The target, a bacterial type II toxin-antitoxin system toxin of the RelE/ParE family: MKGCELSPEARDDLQEIWTYIASDNPGAADKLEEDIYAACEFLSENPHVGHKRPDLTDEPVRFWPVRGHYLVMYLPDTKPLKIVRILQGARDASSQLQS

The starting design, an 87-residue minibinder: KINKEEAYAKGRKIRRRLYRLVYKLKKRTRKRAKKYVRKFKKISKKILKAANALDDDEEDEELEDLLDELQDVLDELEDFLENVDDD

The two are predicted to dock like this:
Amino acid sequence: MKGCELSPEARDDLQEIWTYIASDNPGAADKLEEDIYAACEFLSENPHVGHKRPDLTDEPVRFWPVRGHYLVMYLPDTKPLKIVRILQGARDASSQLQS
Amino acid sequence: KINKEEAYAKGRKIRRRLYRLVYKLKKRTRKRAKKYVRKFKKISKKILKAANALDDDEEDEELEDLLDELQDVLDELEDFLENVDDD
Repeated sequence: MKGCELSPEARDDLQEIWTYIASDNPGAADKLEEDIYAACEFLSENPHVGHKRPDLTDEPVRFWPVRGHYLVMYLPDTKPLKIVRILQGARDASSQLQS
Repeated sequence: KINKEEAYAKGRKIRRRLYRLVYKLKKRTRKRAKKYVRKFKKISKKILKAANALDDDEEDEELEDLLDELQDVLDELEDFLENVDDD
């Protein structure tokens, strides 16, 4: 929590994901949110474990998968670690980054 | 007055409670509760937008007012549920 900071866009992403899942399963929504925050904390301690994706962007960001369906997009050289987006799969990654 | 991190936390707590209440409802009662969910979503979007516009150390009274509105919707839903006789 203190080791990373979600951008406004990443907070929007997380709330949207949570609300979508919670409509059918609030327990699952909470567990996913916990997993995403745990991943963000792990990344703050290990900022270079994520992958660069030059096929998606030229920005100096890295991507870390959560549960195989979500990607945490972050700036590895920031303190606190800046979480830029939380994307749903590679398909959504391309669409969300075009905005 | 409230800062953006306090607003995110308070809003999340209220949101989690509302969706858990709605999830447990019987189908007929859930249909009647939909108006509270719609109102909640509208206010929640306003809160997120307002909080995202603040700098890290900024505090905002309007943001606190919006959170009070969000809590009011939850309270209204709880009152509705206390008075529902489910056969």

The site is a mostly helical stretch of the target, where W18, T19, A22 and P26 offer packing surface among acidic residues such as D12, E16, D30 and E33. The binder meets it with helices 1 and 2. All structures and effects on binding here are a prediction model's presumably reasonable guesses, not measurements. Each trial makes replacements in the template, the best binder so far, and is judged against it.

What happens with R15K and R20Y in helix 1? R15 hydrogen-bonds to target Q15 and lies against target W18, while R20 touches target P26 and forms a salt bridge with target D30.

Prediction: The pair is expected to weaken binding. No reliable bound arrangement emerges, so the cause is uncertain, though tyrosine cannot keep the charge pairing of R20.

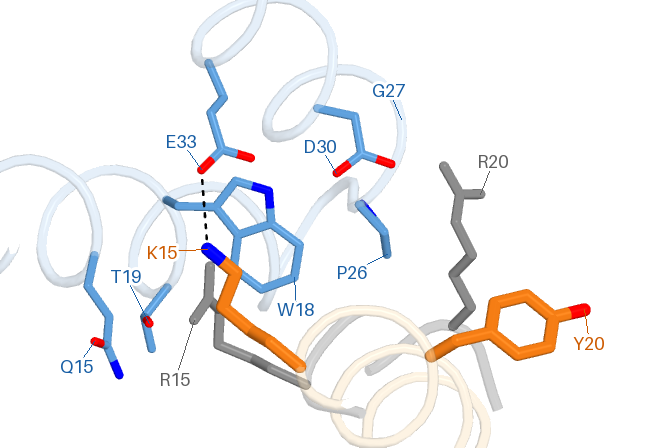
R15K and R20Y near target Q15, W18, P26 and D30, with old side chains gray, new ones orange and target residues blue. Each close-up shows one of several predicted models, with close polar atoms joined by dashes; a bond that most other predictions lack is treated as absent in the text.

How does the binder fare with Y8G and Y23P? In helix 1, Y8 rests on target R11, and Y23 on target D24 and P26.

Prediction: The complex is predicted to be greatly destabilized, and the binder cannot be placed with confidence. Both rings are gone, and flexible glycine and backbone-constraining proline may also disrupt the helix.

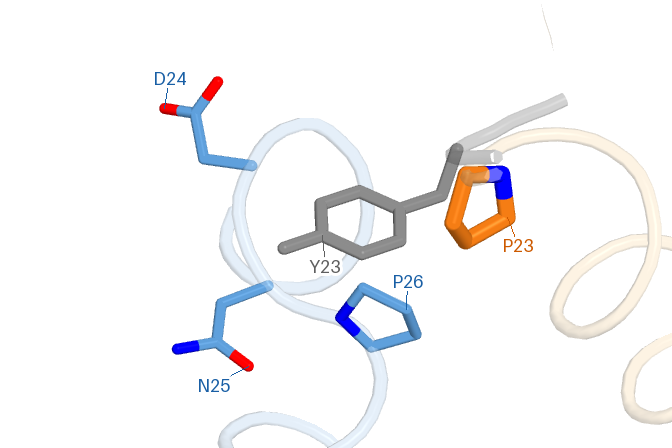
Y23P, overlaid on the template's pose, beside target D24, N25 and P26.

What follows from R15A and S44N? R15 on helix 1 and S44 on helix 2 both hydrogen-bond to target Q15, and R15 also contacts target W18.

Prediction: Modelled binding weakens, leaving the new contacts uncertain. Alanine lacks arginine's reach, and asparagine may fit poorly where the smaller serine sits.

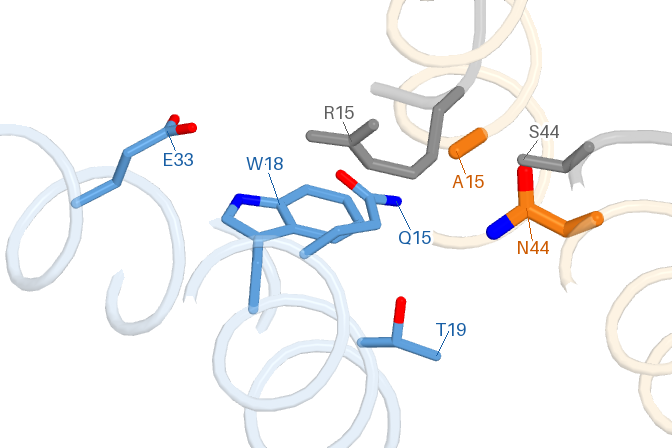
R15A and S44N around target Q15 and W18.

What does E5Y do? Binder E5, early in helix 1, forms a salt bridge with target R11.

Prediction: This replacement is predicted to strengthen binding, and it enters the template. The tyrosine only grazes target E5 and R11, while binder L48 gains contact with target Q15. The salt bridge appears dispensable, although these light contacts do not fully explain the gain.

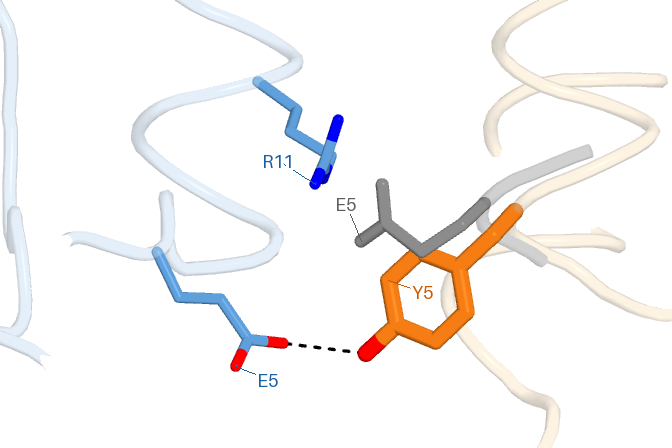
Binder E5Y beside the target's E5 and R11.

What about L48F and N52D in helix 2? L48 lies against target D12 and Q15, while N52 touches target P8 and hydrogen-bonds to target D12.

Prediction: Together they sharply destabilize the computed complex, which has no dependable geometry. Aspartate may be repelled by target D12, and phenylalanine may crowd its neighbours.

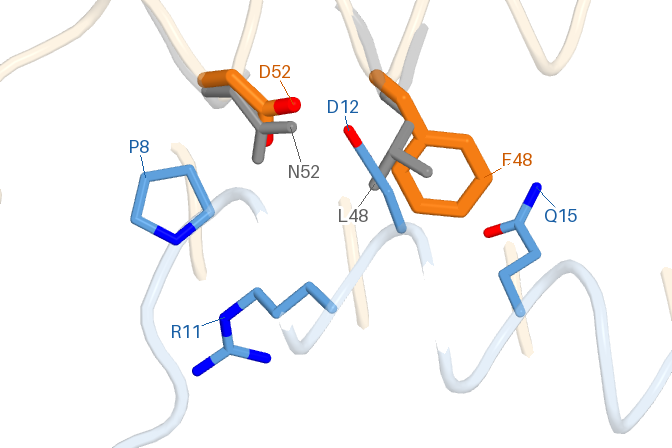
L48F and N52D, overlaid on the template's pose, near target P8, D12 and Q15.

Where do E6Q and R20H lead? In helix 1, E6 has no lasting target contact, whereas R20 meets target P26 and pairs with target D30.

Prediction: They are predicted to stabilize the complex, and both are carried forward. H20 still meets target P26 and hydrogen-bonds to target D30, and binder R12 gains packing against target E33. A compact polar ring may suit this spot, or removing the charge of E6 may help against an acidic target.

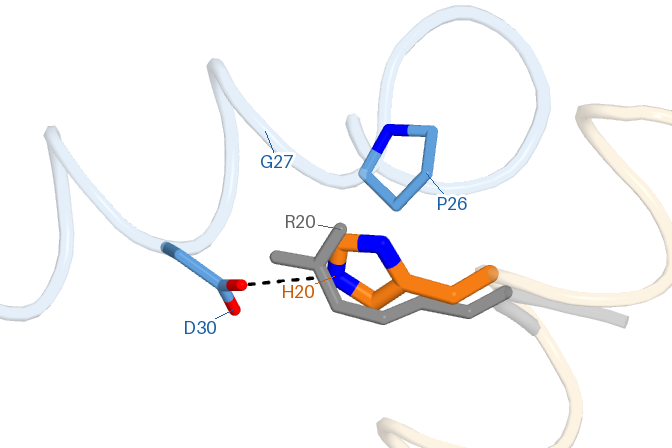
R20H beside target P26, G27 and D30.

What comes of R15E and Y19W? R15 lies along target Q15 and W18, and Y19, a helical turn away, covers target W18, T19, A22 and S23.

Prediction: Binding is expected to weaken greatly, with no trustworthy placement of the binder. Glutamate brings negative charge toward an acidic surface, and tryptophan may be too bulky.

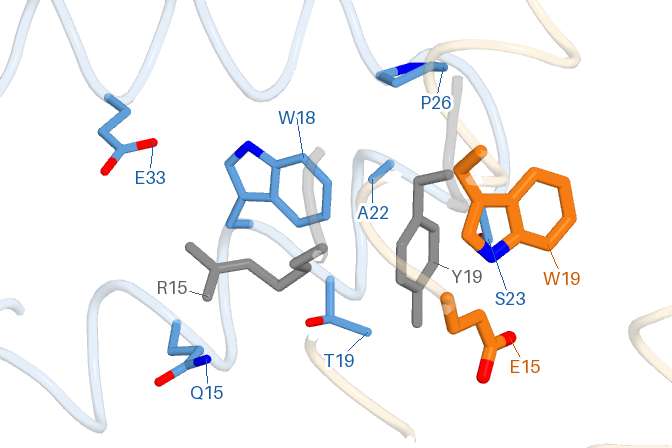
R15E and Y19W facing target Q15, W18, T19 and A22.

How do R15Q and Y19A compare with the template? They replace the same side chains, which share target W18 and extend to target Q15 and S23, respectively.

Prediction: These also strongly destabilize the modelled complex, and its contacts are unresolved. No acid or extra bulk is added here, so lost packing or lost positive charge is a plausible cause.

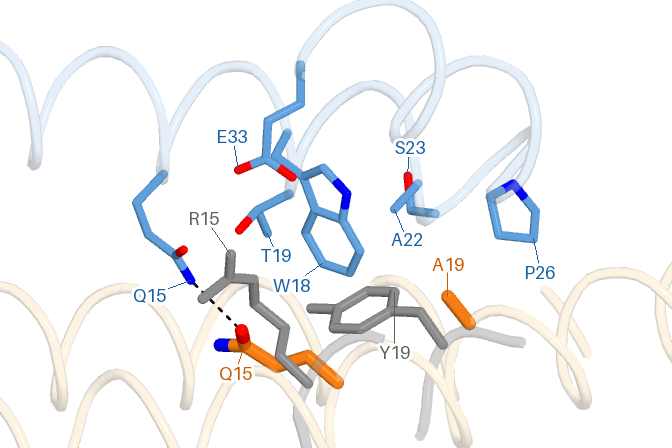
R15Q and Y19A facing target Q15, W18, A22 and S23.

What is the effect of Y5K and Y23M? In the current template, Y5 touches and hydrogen-bonds to target E5, while Y23 lies across target D24, N25 and P26.

Prediction: A large weakening of binding is predicted, without a clear bound orientation. Flexible chains may be poor substitutes for flat rings at these two ends of the helix 1 contact strip.

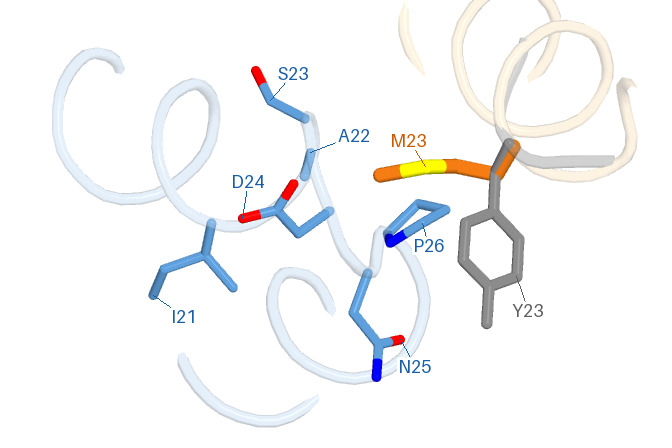
Y23M, overlaid on the template's pose, near target D24, N25 and P26.

What if the replacements are Y5F and S44G? The hydroxyl-bearing Y5 and S44 hydrogen-bond to target E5 and Q15, respectively.

Prediction: The computed complex is destabilized. F5 merely brushes target R11, and G44 hardly reaches target Q15. Either lost hydrogen bond could matter, as could glycine's tendency to loosen a helix.

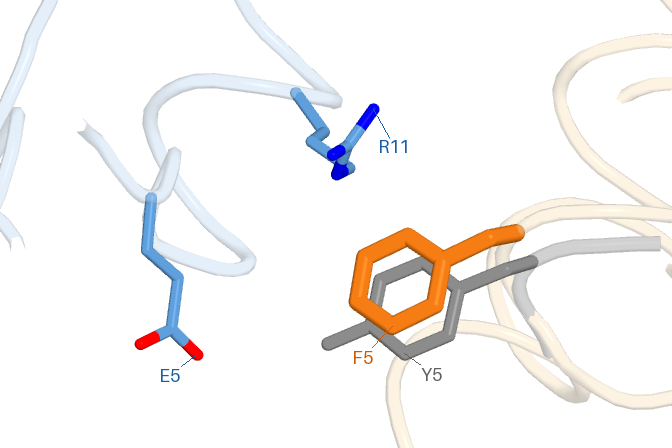
Y5F beside target E5 and R11.

How does Y19H play out? Y19 sits centrally, against target W18, T19, A22 and S23.

Prediction: This single replacement is predicted to weaken binding greatly. Histidine keeps only target W18 and A22, and binder S44 loses its hydrogen bond to target Q15, although binder R15 gains a salt bridge with target E33. The smaller ring probably covers too little of this patch.

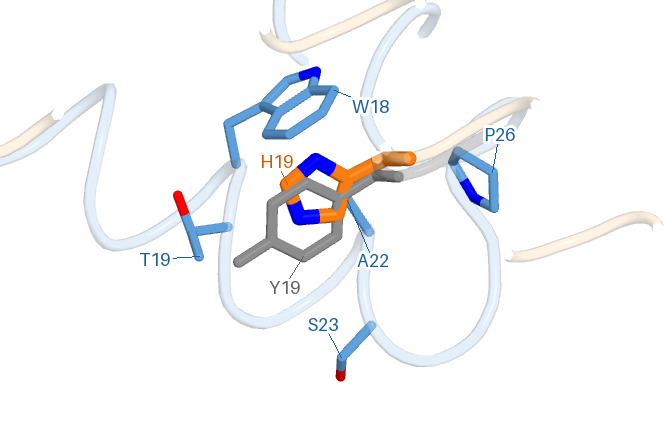
Y19H against target W18, T19, A22 and S23.

What do R15T and K41Y bring? R15 contacts target Q15 and W18, while K41 in helix 2 just skims target T19.

Prediction: Expected binding weakens. Y41 settles against target T19 and hydrogen-bonds to target E16, and binder R12 gains target W18. However, T15 retains only target W18, and binder Y5 loses its hydrogen bond, so the losses seem to outweigh the additions.

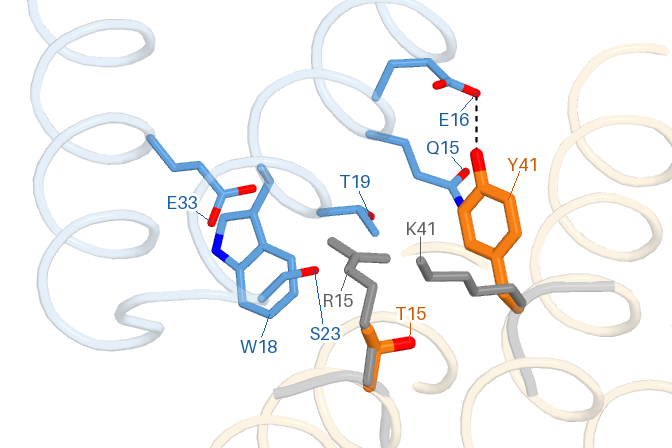
R15T and K41Y near target Q15, E16, W18 and T19.

What results from Y19D and H20L? Y19 covers the patch around target W18 and A22, and H20 touches target P26 and hydrogen-bonds to target D30.

Prediction: The pair is predicted to destabilize the complex severely, and no convincing arrangement remains. Aspartate presumably sacrifices the ring's packing while adding an unwelcome charge, and leucine's side chain cannot hydrogen-bond.

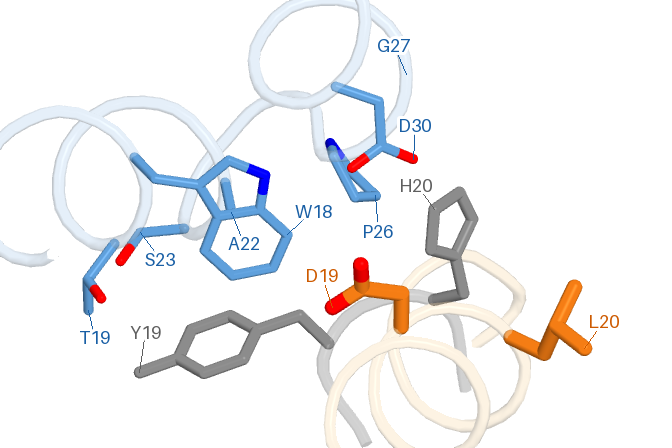
Y19D and H20L, overlaid on the template's pose, near target W18, A22, P26 and D30.

What happens with I47L and V84A? Neither I47 in helix 2 nor V84 in a loop touches the target consistently.

Prediction: They strengthen predicted binding, and both join the template. Neither new residue makes steady contact either, but binder K41 now rests against target T19. A subtle adjustment within the binder is possible, though the contacts leave the cause open.

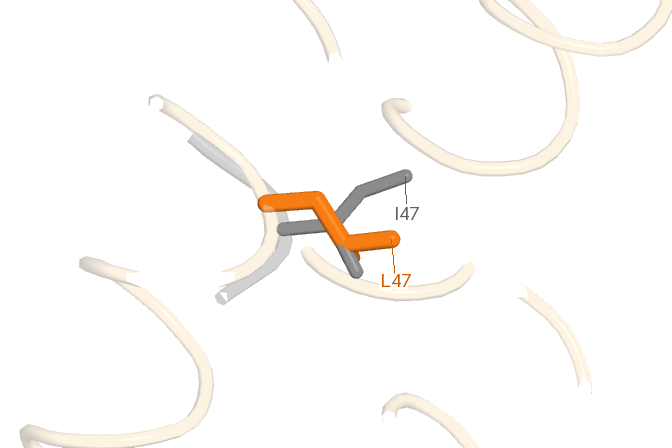
I47L, with no target residue near enough to be drawn.

How does the binder respond to Y5A and R15N? Y5 hydrogen-bonds to target E5, and R15 lies on target Q15 and W18.

Prediction: Computed binding is much weakened. A5 has no lasting target contact, and N15 scarcely meets target W18. Both side chains appear too short to reach across as their predecessors do.

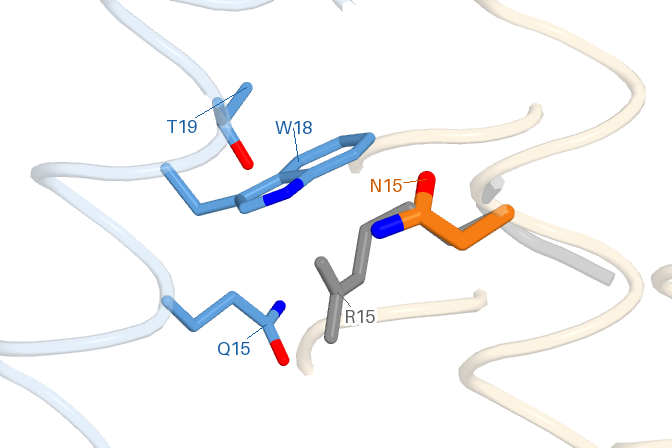
R15N near target Q15, W18 and T19.

What about R15M and Y23L? R15 contacts target Q15 and W18, and Y23 spans target D24, N25 and P26.

Prediction: Strong destabilization of the complex is expected. M15 keeps only target W18, and L23 only target P26. Binder K41 also leaves target T19, and binder N52 loses a hydrogen bond to the backbone of target P8. Hydrophobic character alone seems insufficient at one or both positions.

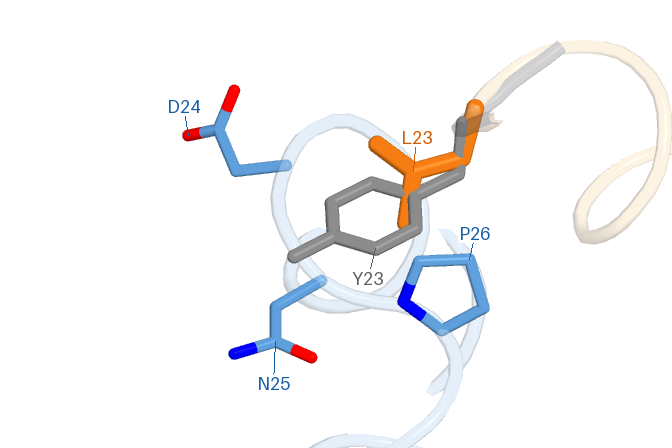
Y23L beside target D24, N25 and P26.

Where do Y8N and Y23D take the design? Y8 leans on target R11, and Y23 on target D24 through P26.

Prediction: They are predicted to weaken binding substantially, leaving the binder's position in doubt. Small polar groups probably cannot replace the rings' broad surfaces, and the new aspartate may repel target D24.

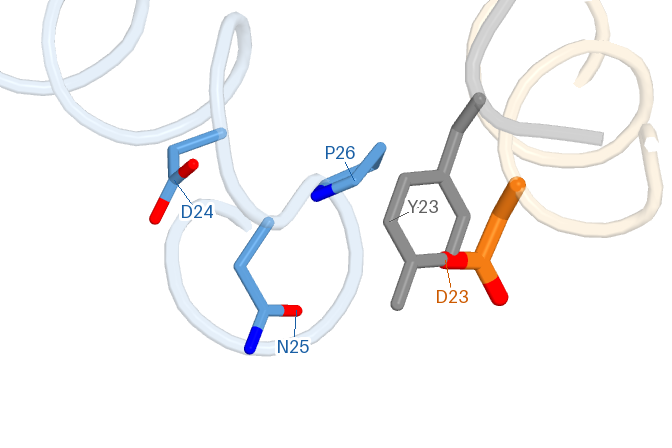
Y23D near target D24, N25 and P26.

What follows from Y8K and K45N? Y8 rests on target R11, while K45 in helix 2 forms a salt bridge with target E16.

Prediction: The modelled complex is heavily destabilized, and no contacts can be assigned reliably. Lysine may be repelled by target R11, while neutral asparagine gives up the charge pairing.

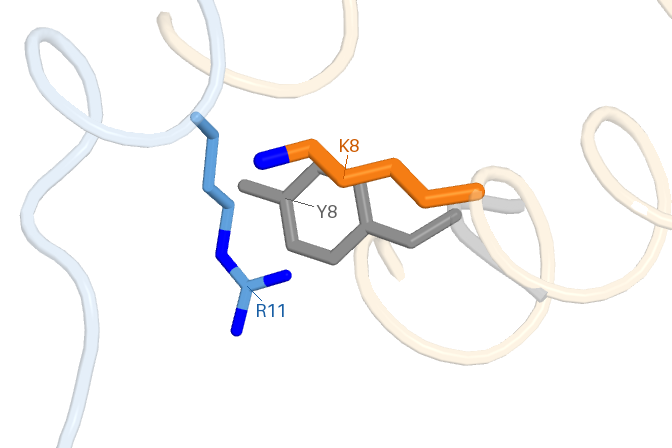
Y8K, overlaid on the template's pose, beside target R11.

What does K45R do? K45 pairs its positive charge with target E16.

Prediction: Binding is predicted to stay about the same, so the template keeps lysine. Arginine forms the same salt bridge, suggesting that either positive side chain serves.

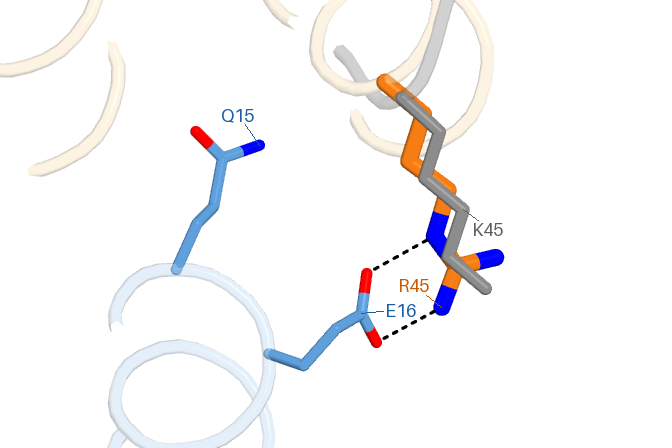
K45R near target Q15 and E16.

The best design carries E5Y, E6Q, R20H, I47L and V84A, which together are predicted to strengthen binding greatly over the start, with a confidently modelled interface.

Its sequence: KINKYQAYAKGRKIRRRLYHLVYKLKKRTRKRAKKYVRKFKKISKKLLKAANALDDDEEDEELEDLLDELQDVLDELEDFLENADDD

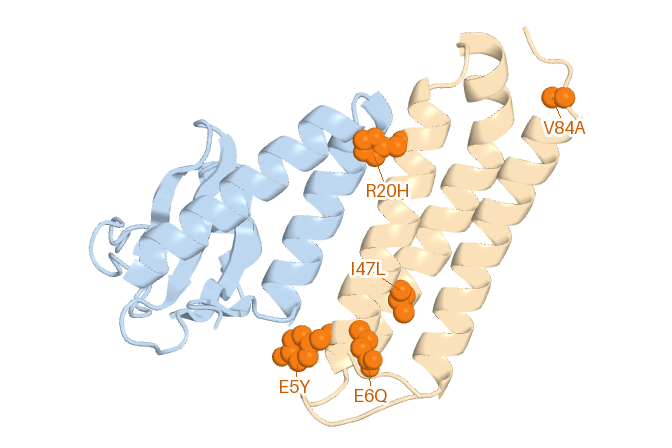
The final complex, with the target pale blue, the binder pale orange and side chains that differ from the start as orange spheres.

What, then, does this target want? On binder helix 1, the predictions favor Y19 over target W18, T19, A22 and S23, and Y5 near target E5; single replacements support both. They also favor Y8 against target R11, the long R15 along target Q15 and W18, and Y23 across target D24 to P26, though that evidence comes from paired replacements. Binder R12 pairs with target E33, while binder R16 and H20 engage target D30.

On helix 2, the favored pattern is a small hydrogen-bonding S44 for target Q15, lysine or arginine at 45 for target E16, packing from K41 and L48, and a neutral N52 for target P8 and D12. The predictions discourage shrinking the interface tyrosines, shortening R15, putting glycine or proline in the contact helices, and facing this acidic site with more acids.